A nanobody against a Rhizobium prophage antirepressor-like protein

Target sequence, possibly one domain of the protein: MNFPRINTMTTEMHTGDVQRLRFVVLNGSAAYFLAKDVGSLIGLRADDDGDYRSVLEQFGISFFDAVVSDQSGPIGSHALITEQDYKRLIAEAIKRLAVA

Starting nanobody: QVKLEESGGGLVQAGRSLRLSCAASEHTSGIIFIGWFRQAPGKERESVAVIEMKFGDISYADSVKGRFTISRDNAKKTLYLQMNSLKPEDTAVYYCAAHQSGLGMRASWGQGTQVTVSS

Predicted structure:
């Protein structure tokens, strides 16, 4: 069985550190980002197991789980979010930070 | 943390234009989003115009769409807000703010610049 293959979007970060945002392409066209990479990037707090599902739910973000793969084969089940969900998460973060 | 300094505020007549500037210095790396926020007397602070840096998407508050334009000059590390067709309800302190990776759910804020729009 062929699981979706991880691709990496790299961003020019001015810290000198390369921040990665891993994604898969499903249904031949749609990009889905690994929720843990998005959560880590924006500074959300993971659960005790390093998992971001609970905090995404608190932000009202939809996700789904899928087994994904890299060059070495399957790397387990990961929560995935769409680009639209990433943008909604950013919008929510903006709202929360405005009143902080 | 990035250091932000706003300028360009003032008193203007309704219908006129004003351009705000935000100079970014020190530790400008890792910005996830940067933008303009405002707080009118007795109101909560609200976002006005924000650039998300990963995809370059820009969002505007509904009340300013079509009148305000956010832009950047990367060489000068400066963020701008062009405010056209100003209305009295645009009167507020305008803040520049940035959210950076690695700092948790916190933003760096400028000192604010007052914009007052008279009828």
């Amino acid at each position: 069985m062929n699981f979706p293959r991880i691709n990496t979007m790299t961003t020019e970060m001015h810290t000198g550190d390369v921040q990665r945002l891993r994604f898969v392409v499903l249904n031949g066209s749609a990009a889905y980002f690994l929720a843990k990479d998005v959560g880590s990037l924006i500074g959300l707090r993971a659960d005790d197991d390093g998992d971001y599902r609970s905090v995404l739910e608190q932000f009202g973000i939809s996700f789904f789980d899928a087994v994904v793969s890299d060059q070495s084969g399957p790397i387990g089940s990961h929560a995935l979010i769409t680009e639209q969900d990433y943008k909604r998460l950013i919008a929510e973060a903006i709202k929360r930070l405005a009143v902080a | 943390q990035v250091k932000l300094e706003e300028s360009g505020g003032g008193l203007v007549q309704a219908g006129r234009s004003l351009r705000l500037s935000c100079a970014a210095s020190e530790h400008t790396s890792g910005i996830i989003f940067i933008g303009w926020f405002r707080q009118a007397p007795g109101k909560e602070r609200e976002s006005v115009a924000v650039i998300e840096m990963k995809f370059g998407d820009i969002s505007y508050a509904d009340s300013v769409k079509g009148r305000f334009t956010i832009s950047r000059d990367n060489a000068k590390k400066t963020l701008y807000l062009q405010m056209n067709s100003l209305k009295p309800e645009d009167t507020a302190v305008y803040y520049c703010a940035a959210h950076q990776s690695g700092l948790g759910m916190r933003a760096s804020w400028g000192q604010g610049t007052q914009v007052t729009v008279s009828s």

The site on this antirepressor-like protein is largely hydrophobic. A target helix carrying Tyr86, Ile90, Ala93, Ile94 and Leu97 lies against the nanobody's three CDR loops and framework. CDR2 also reaches target strand residues Met9, Thr11 and Leu21, while CDR1 and CDR3 meet the target stretch from Leu41 to Leu44.

Numbering is sequential along each chain and follows no antibody scheme. All structures and effects on binding are computed by a predictive model, not measured. Each step changes the working design, the best so far.

Step 1. Once methionine in place of Val50 and tryptophan in place of Arg106 are in the binder, predicted affinity is much lower. Val50 rested on target Ile94, and Arg106 grazed target Leu97. The variant cannot be placed reliably, so no new contacts explain the loss. The starting sequence remains the working design.

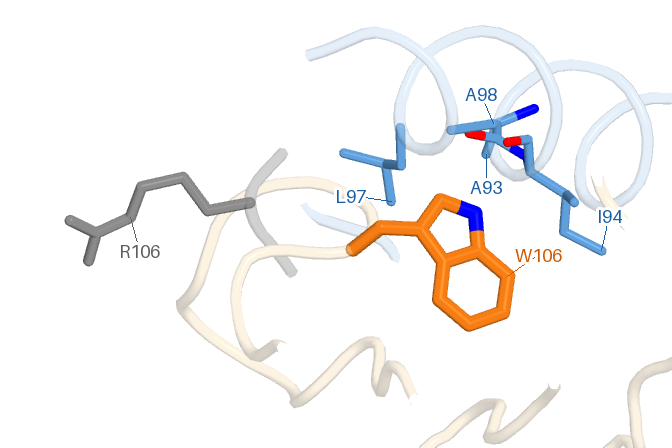
Tryptophan in place of Arg106, overlaid on the earlier pose near target Ile94 and Leu97, with the old side chain gray, the new one orange and the target blue. Throughout, dashed lines are the polar contacts of just the one model drawn; only those that persist from model to model count as bonds in the text.

Step 2. The variant with valine in place of Ile32 and leucine in place of Lys54 shows better predicted binding. Val32 keeps target Leu41 but lets go of Ile42. Leu54 trades lysine's hydrogen bond to target Thr11 for packing, keeps target Met9 and Leu21, and adds Tyr86. This greasy patch plausibly prefers an uncharged side chain, though neither change is tested alone. Both are carried forward.

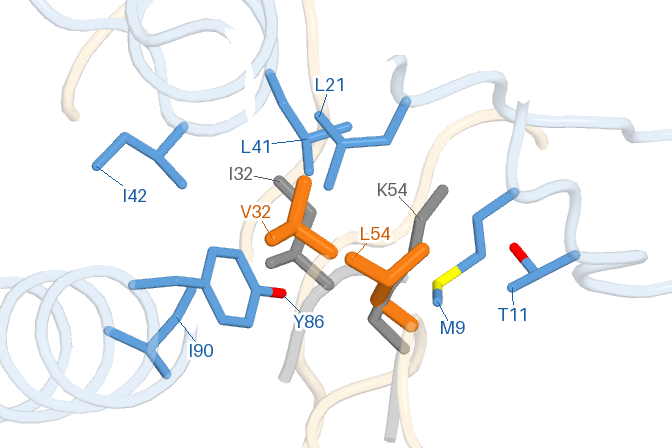
Leucine in place of Lys54 and valine in place of Ile32, with target Met9, Leu21, Leu41 and Tyr86.

Step 3. For the variant with lysine in place of Glu52 and asparagine in place of Leu54, predicted affinity falls sharply. Lys52 lies against target Ile90 and Ile94 without glutamate's hydrogen bond to Tyr86, and Asn54 only skims the patch leucine filled. Either loss could be responsible, and neither change is kept.

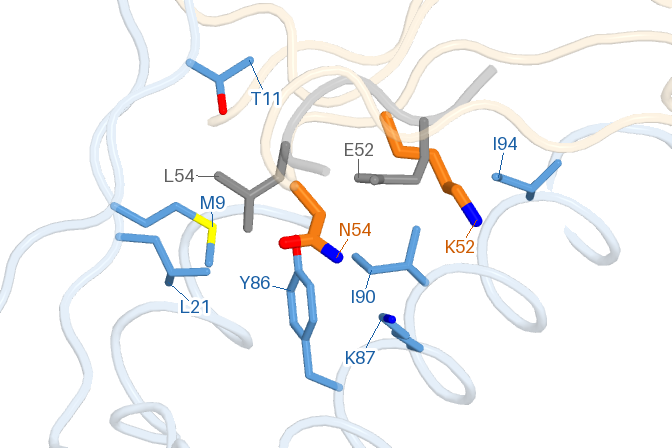
Asparagine in place of Leu54 and lysine in place of Glu52, with target Met9, Tyr86 and Ile90.

Step 4. Introducing glycine in place of Met53 and tryptophan in place of Met105 decreases computed affinity. Where Met105 touched target Ala93, the indole also reaches Leu44, Phe59, Arg96 and Leu97. Gly53, however, nearly loses target Met13 and may loosen CDR2, which could outweigh the broader contact. The pair is dropped.

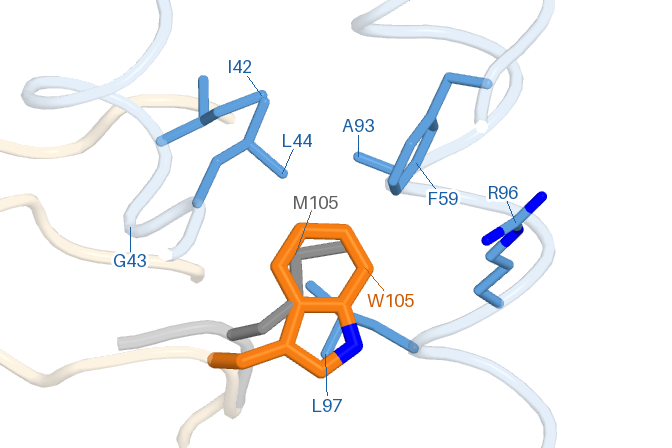
Tryptophan in place of Met105, with target Leu44, Phe59, Ala93 and Leu97.

Step 5. What tyrosine in place of Phe33 and isoleucine in place of Val50 produce is weaker modelled binding. The binder's ring keeps target Ile94 but leaves Ala93 and Leu97, while Ile50 meets target Ile94 as valine did. The added hydroxyl may sit poorly on this nonpolar helix face. The working design stands.

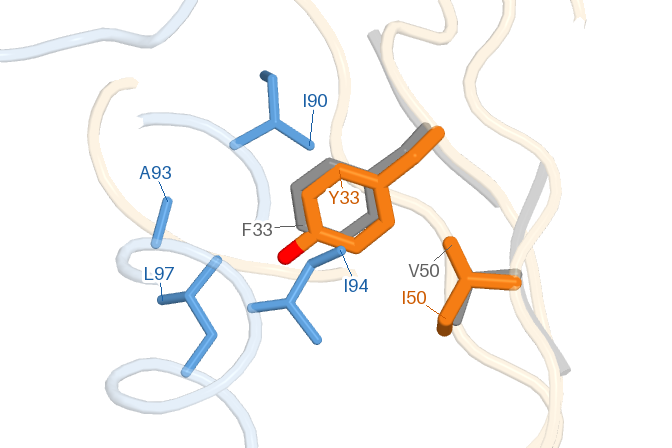
Tyrosine in place of binder Phe33 and isoleucine in place of Val50, with target Ala93, Ile94 and Leu97.

Step 6. The prediction is that proline in place of Ile31 and glycine in place of Ala107 leave binding about unchanged. Position 31 gives up target His14 and merely brushes Met13. Gly107 and binder His99 withdraw from target Leu97, but framework Phe37 and Trp109 now reach it, perhaps compensating. Neither change is adopted.

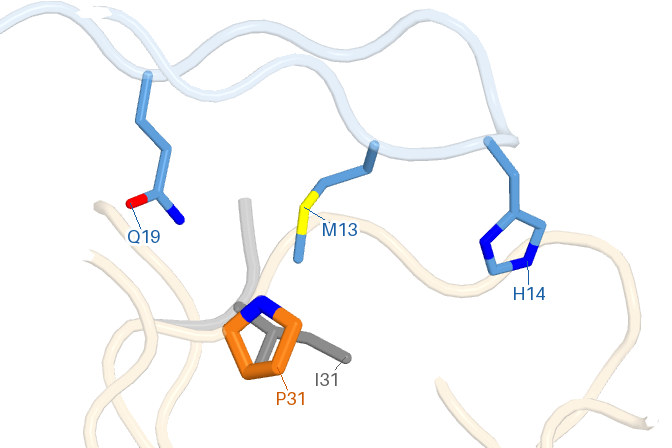
Proline in place of Ile31, with target Met13, His14 and Gln19.

Step 7. Once phenylalanine in place of Met105 and leucine in place of Ala107 are in the sequence, expected affinity is higher. Phe105 extends beyond target Ala93 to Leu44, Phe59, Arg96 and Leu97, and forms a backbone-to-backbone hydrogen bond with target Gly43. Leu107 stays on target Leu97. Filling this mostly nonpolar pocket seems to outweigh the losses: binder Phe33 leaves target Ala93 and Leu97, and binder Arg45 loses its bond to target Ala100. Both changes enter the working design.

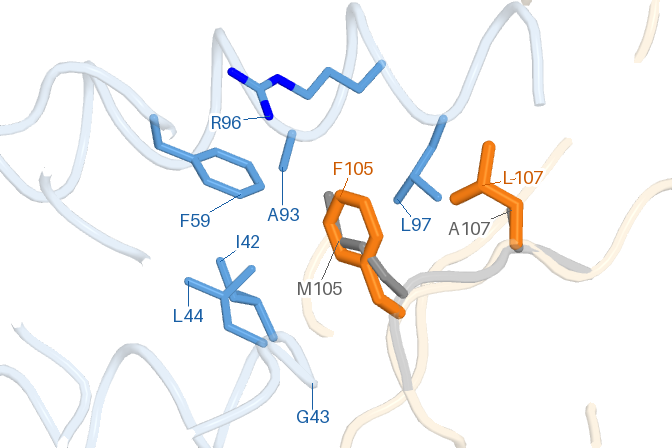
Phenylalanine in place of Met105 and leucine in place of Ala107, with target Gly43, Leu44, Phe59 and Leu97.

Step 8. The variant with phenylalanine in place of Val32 and glutamine in place of Leu54 shows far poorer predicted binding. Val32 sat on target Leu41, and Leu54 on the patch around target Met9. Bulk at one and polarity at the other may be unwelcome, but the modelled complex is too uncertain to tell. Both are discarded.

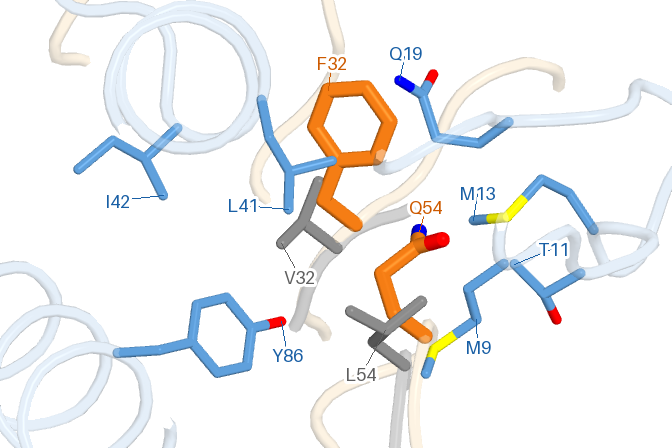
Glutamine in place of Leu54 and phenylalanine in place of Val32, with target Met9, Leu41 and Tyr86.

Step 9. With glycine in place of both Phe55 and Asp57, computed affinity falls. Phe55 covered target Met9, Phe33, Glu83 and Tyr86, and Asp57 formed a salt bridge with target Lys87. Neither glycine holds a lasting contact, and binder Leu54 loses target Tyr86. The ring, the charge or both appear useful, and the original residues stay.

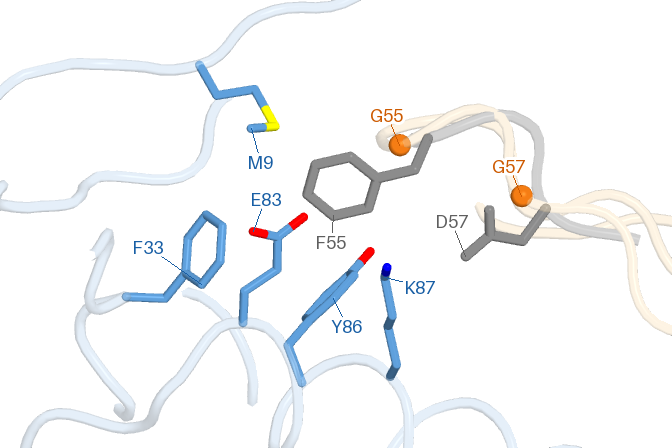
Glycine in place of Phe55 and Asp57, with target Met9, Phe33, Tyr86 and Lys87.

Step 10. Introducing histidine in place of Phe55 and phenylalanine in place of Leu107 greatly decreases predicted affinity. His55 keeps most of the old ring's partners but loses target Glu83, and binder Leu54 slips off target Tyr86. Phe107 still meets target Leu97. A more polar ring at 55 or extra bulk at 107 may be costly, though the contacts hardly explain so large a drop. The pair is rejected.

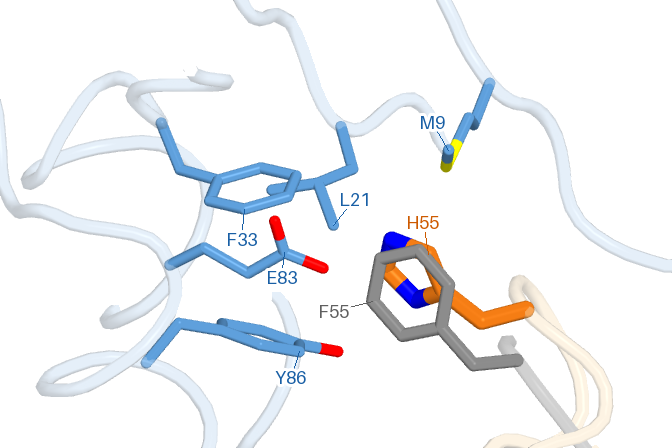
Histidine in place of Phe55, with target Met9, Phe33, Glu83 and Tyr86.

Step 11. What isoleucine in place of Phe105 and valine in place of Leu107 produce is much weaker modelled binding. Val107 retains target Leu97, but Ile105 loses both the pocket and the bond to target Gly43. Framework contacts with target Ala98 and Val99 also lapse. Hydrophobicity alone seems insufficient without the ring's shape and reach. Neither change is kept.

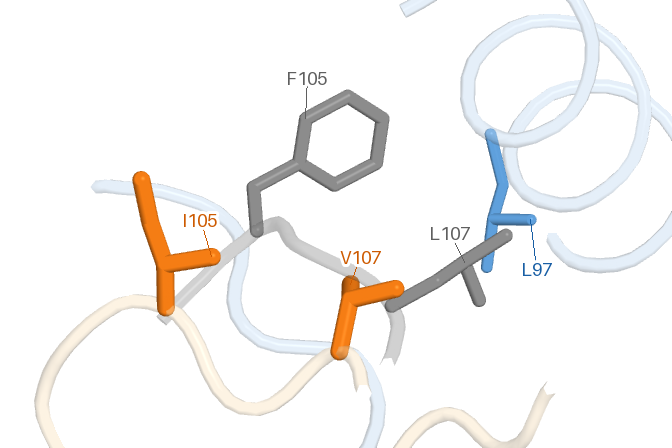
Isoleucine in place of Phe105 and valine in place of Leu107 near target Leu97, with the old binder overlaid on the new pose.

Step 12. The expectation is that proline in place of Phe105 and isoleucine in place of Leu107 weaken binding severely. Ile107 stays on target Leu97, while Pro105 disengages and the same framework contacts go. Proline has neither a long side chain nor a backbone NH, so it is probably ill suited to the pocket beside target Gly43. The working design is unchanged.

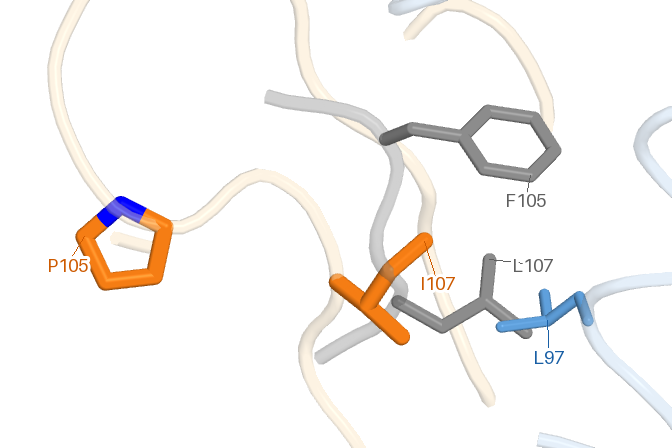
Proline in place of Phe105 and isoleucine in place of Leu107 near target Leu97, with the old binder overlaid on the new pose.

Step 13. Once isoleucine in place of Glu52 and serine in place of Leu54 are in the sequence, predicted affinity is lower. Ile52 touches target Ile90 and Ile94 but cannot hydrogen-bond to Tyr86. Ser54 supplies such a bond while abandoning target Met9, Thr11 and Leu21, apparently a poor exchange. Both are set aside.

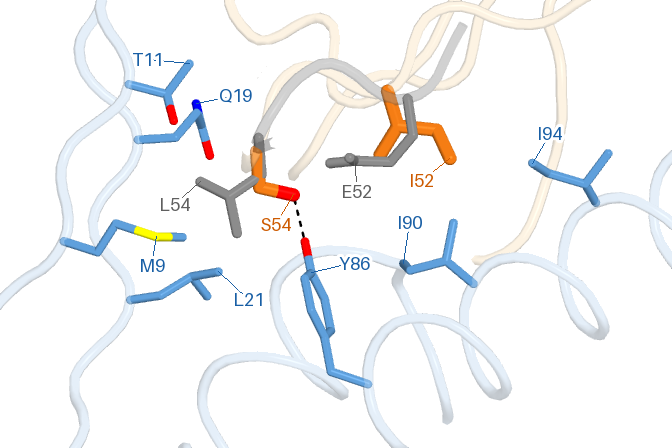
Serine in place of Leu54 and isoleucine in place of Glu52, with target Met9, Tyr86 and Ile90.

Step 14. The variant with asparagine in place of Phe55 and tryptophan in place of Phe105 shows poorer computed binding. Asn55 gives up the ring's packing and only grazes target Tyr86 and Lys87. Trp105 fills the same pocket as phenylalanine but lacks the bond to target Gly43. Either could contribute, and neither is retained.

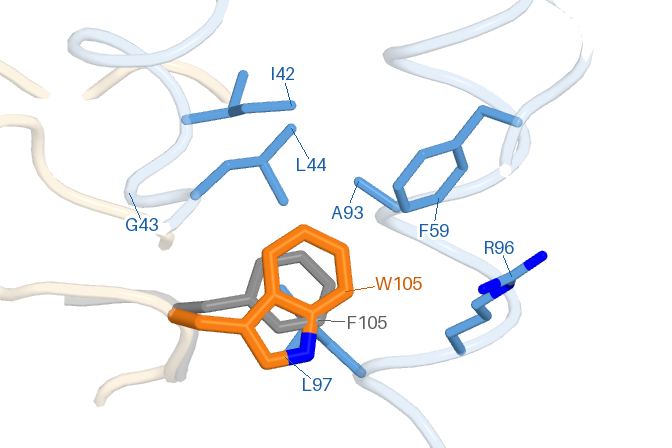
Tryptophan in place of Phe105, with target Gly43, Leu44, Phe59 and Leu97.

Step 15. For the variant with tyrosine in place of His99 and leucine in place of Ser101, predicted affinity falls steeply. Tyr99 bonds to the target backbone at Leu41 instead of Ile42, and position 101 moves from target Leu41 to Met9, Thr10, Thr11 and Gln19. The binder shifts, losing its Gly30 bond to target Asp17 and packing on target Ile90. The larger side chains may push it out of register, and both are dropped.

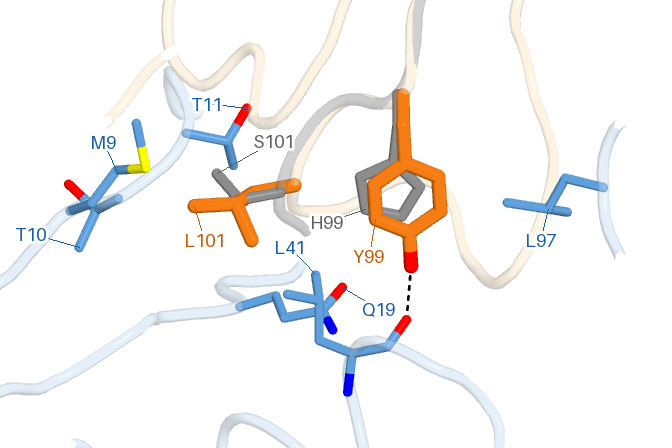
Leucine in place of Ser101 and tyrosine in place of His99 near target Met9, Gln19 and Leu41, with the old binder overlaid on the new pose.

Step 16. Introducing leucine in place of Phe105 and phenylalanine in place of Leu107 strongly decreases expected affinity. Leu105 keeps the bond to target Gly43 and touches Phe59 and Leu97, but misses Leu44, Ala93 and Arg96. Phe107 gains no partner beyond target Leu97. The backbone bond seems unable to make up for a partly filled pocket, and the swap is not adopted.

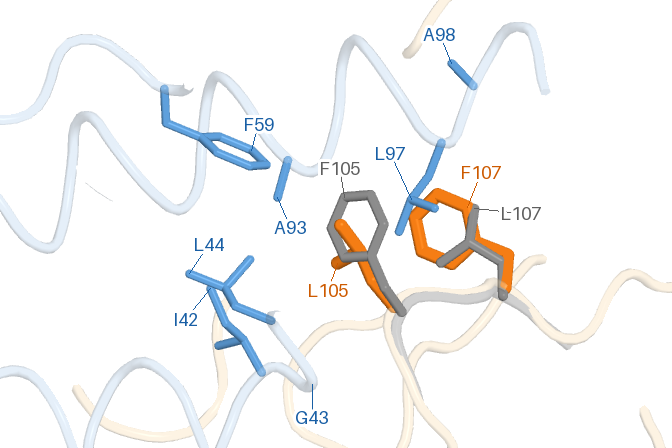
Leucine in place of Phe105 and phenylalanine in place of Leu107, with target Gly43, Phe59 and Leu97.

Step 17. What phenylalanine in place of Met53 and serine in place of Leu107 produce is far weaker predicted binding. Phe53 adds target His14 to Met13, and Ser107 still touches target Leu97, yet binder Phe105 loses that residue. Leu107 may help seat the nearby ring, though the change at 53 could also be responsible. The working design stands.

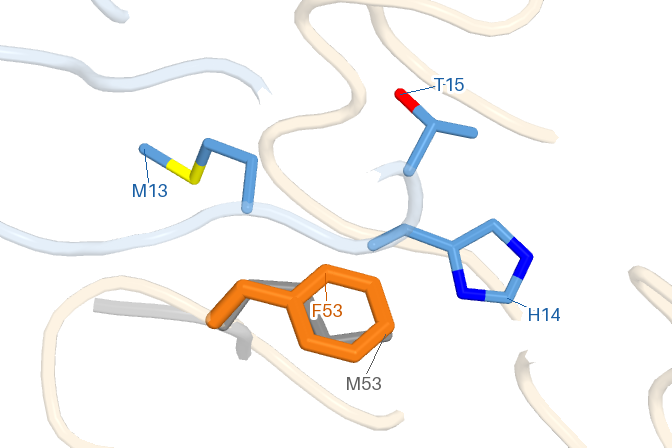
Phenylalanine in place of Met53, with target Met13, His14 and Thr15.

Step 18. The prediction is that threonine in place of Gly30 and histidine in place of Gly56 leave binding roughly level. Thr30 keeps the backbone bond to target Asp17, adds a side-chain bond to it and touches target Met13. Position 56 remains unengaged. Binder Ser101 gains a bond to target Leu41 while binder Phe105 loses its bond to target Gly43, so the effects may cancel. Neither change is carried forward.

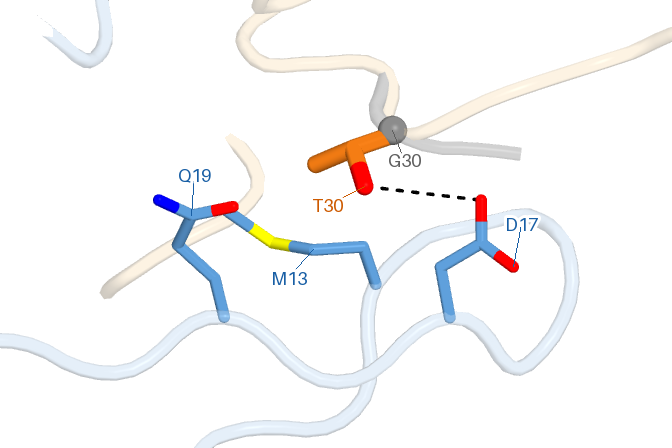
Threonine in place of Gly30, with target Met13, Asp17 and Gln19.

Step 19. Once asparagine in place of Leu54 and proline in place of Leu107 are in the sequence, computed affinity is much lower. Asn54 hydrogen-bonds to target Tyr86 but gives up leucine's packing. Pro107 keeps target Leu97, while the backbone bonds to target Asp17 and Gly43 disappear. An uncovered hydrophobic patch and a constrained CDR3 are both plausible causes. The pair is discarded.

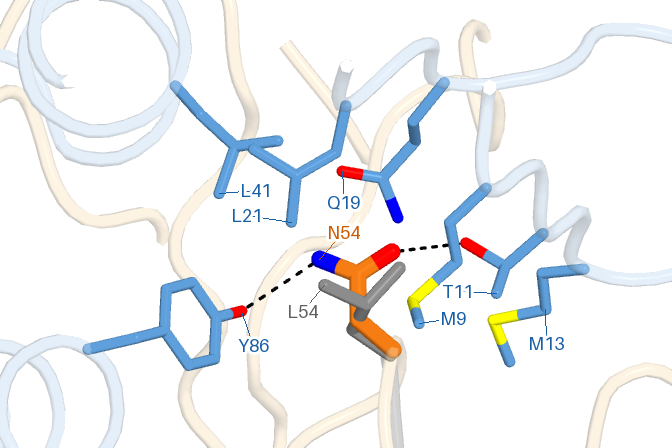
Asparagine in place of Leu54, with target Met9, Thr11, Leu21 and Tyr86.

The best design overall comes from step 7, with valine in place of Ile32, leucine in place of Lys54, phenylalanine in place of Met105 and leucine in place of Ala107. It is predicted to bind far better than the start, and its interface is modelled with confidence.

Final sequence: QVKLEESGGGLVQAGRSLRLSCAASEHTSGIVFIGWFRQAPGKERESVAVIEMLFGDISYADSVKGRFTISRDNAKKTLYLQMNSLKPEDTAVYYCAAHQSGLGFRLSWGQGTQVTVSS

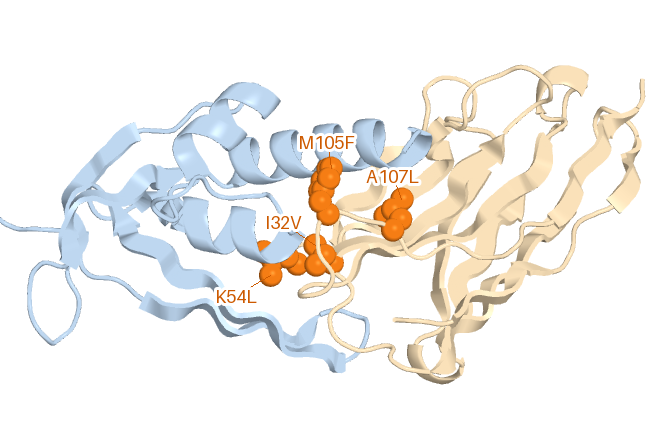
The whole final complex, with the target pale blue, the binder pale orange and the side chains that differ from the start as orange spheres.

Because the changes come in pairs, preferences at single positions are inferences. In CDR3, the predictions favor phenylalanine at 105, spanning target Leu44, Phe59, Ala93, Arg96 and Leu97 with a backbone bond to Gly43, together with leucine at 107 on target Leu97. In CDR2, they favor leucine at 54 and phenylalanine at 55 over target Met9 and Tyr86, flanked by acidic residues: Glu52 for target Tyr86 and Asp57 for target Lys87. Binder Val32 and His99 hold target Leu41 and Ile42, while binder Phe33, Phe37, Val50 and Trp109 give the target helix a hydrophobic bed.

The predictions argue against polar side chains at 54 or 55, loss of the acid at 52, aliphatic residues or proline at 105, and added bulk at 99 and 101 together. Extra contacts or a new hydrogen bond are not enough by themselves. The favored designs cover both hydrophobic patches while keeping the polar anchors around them.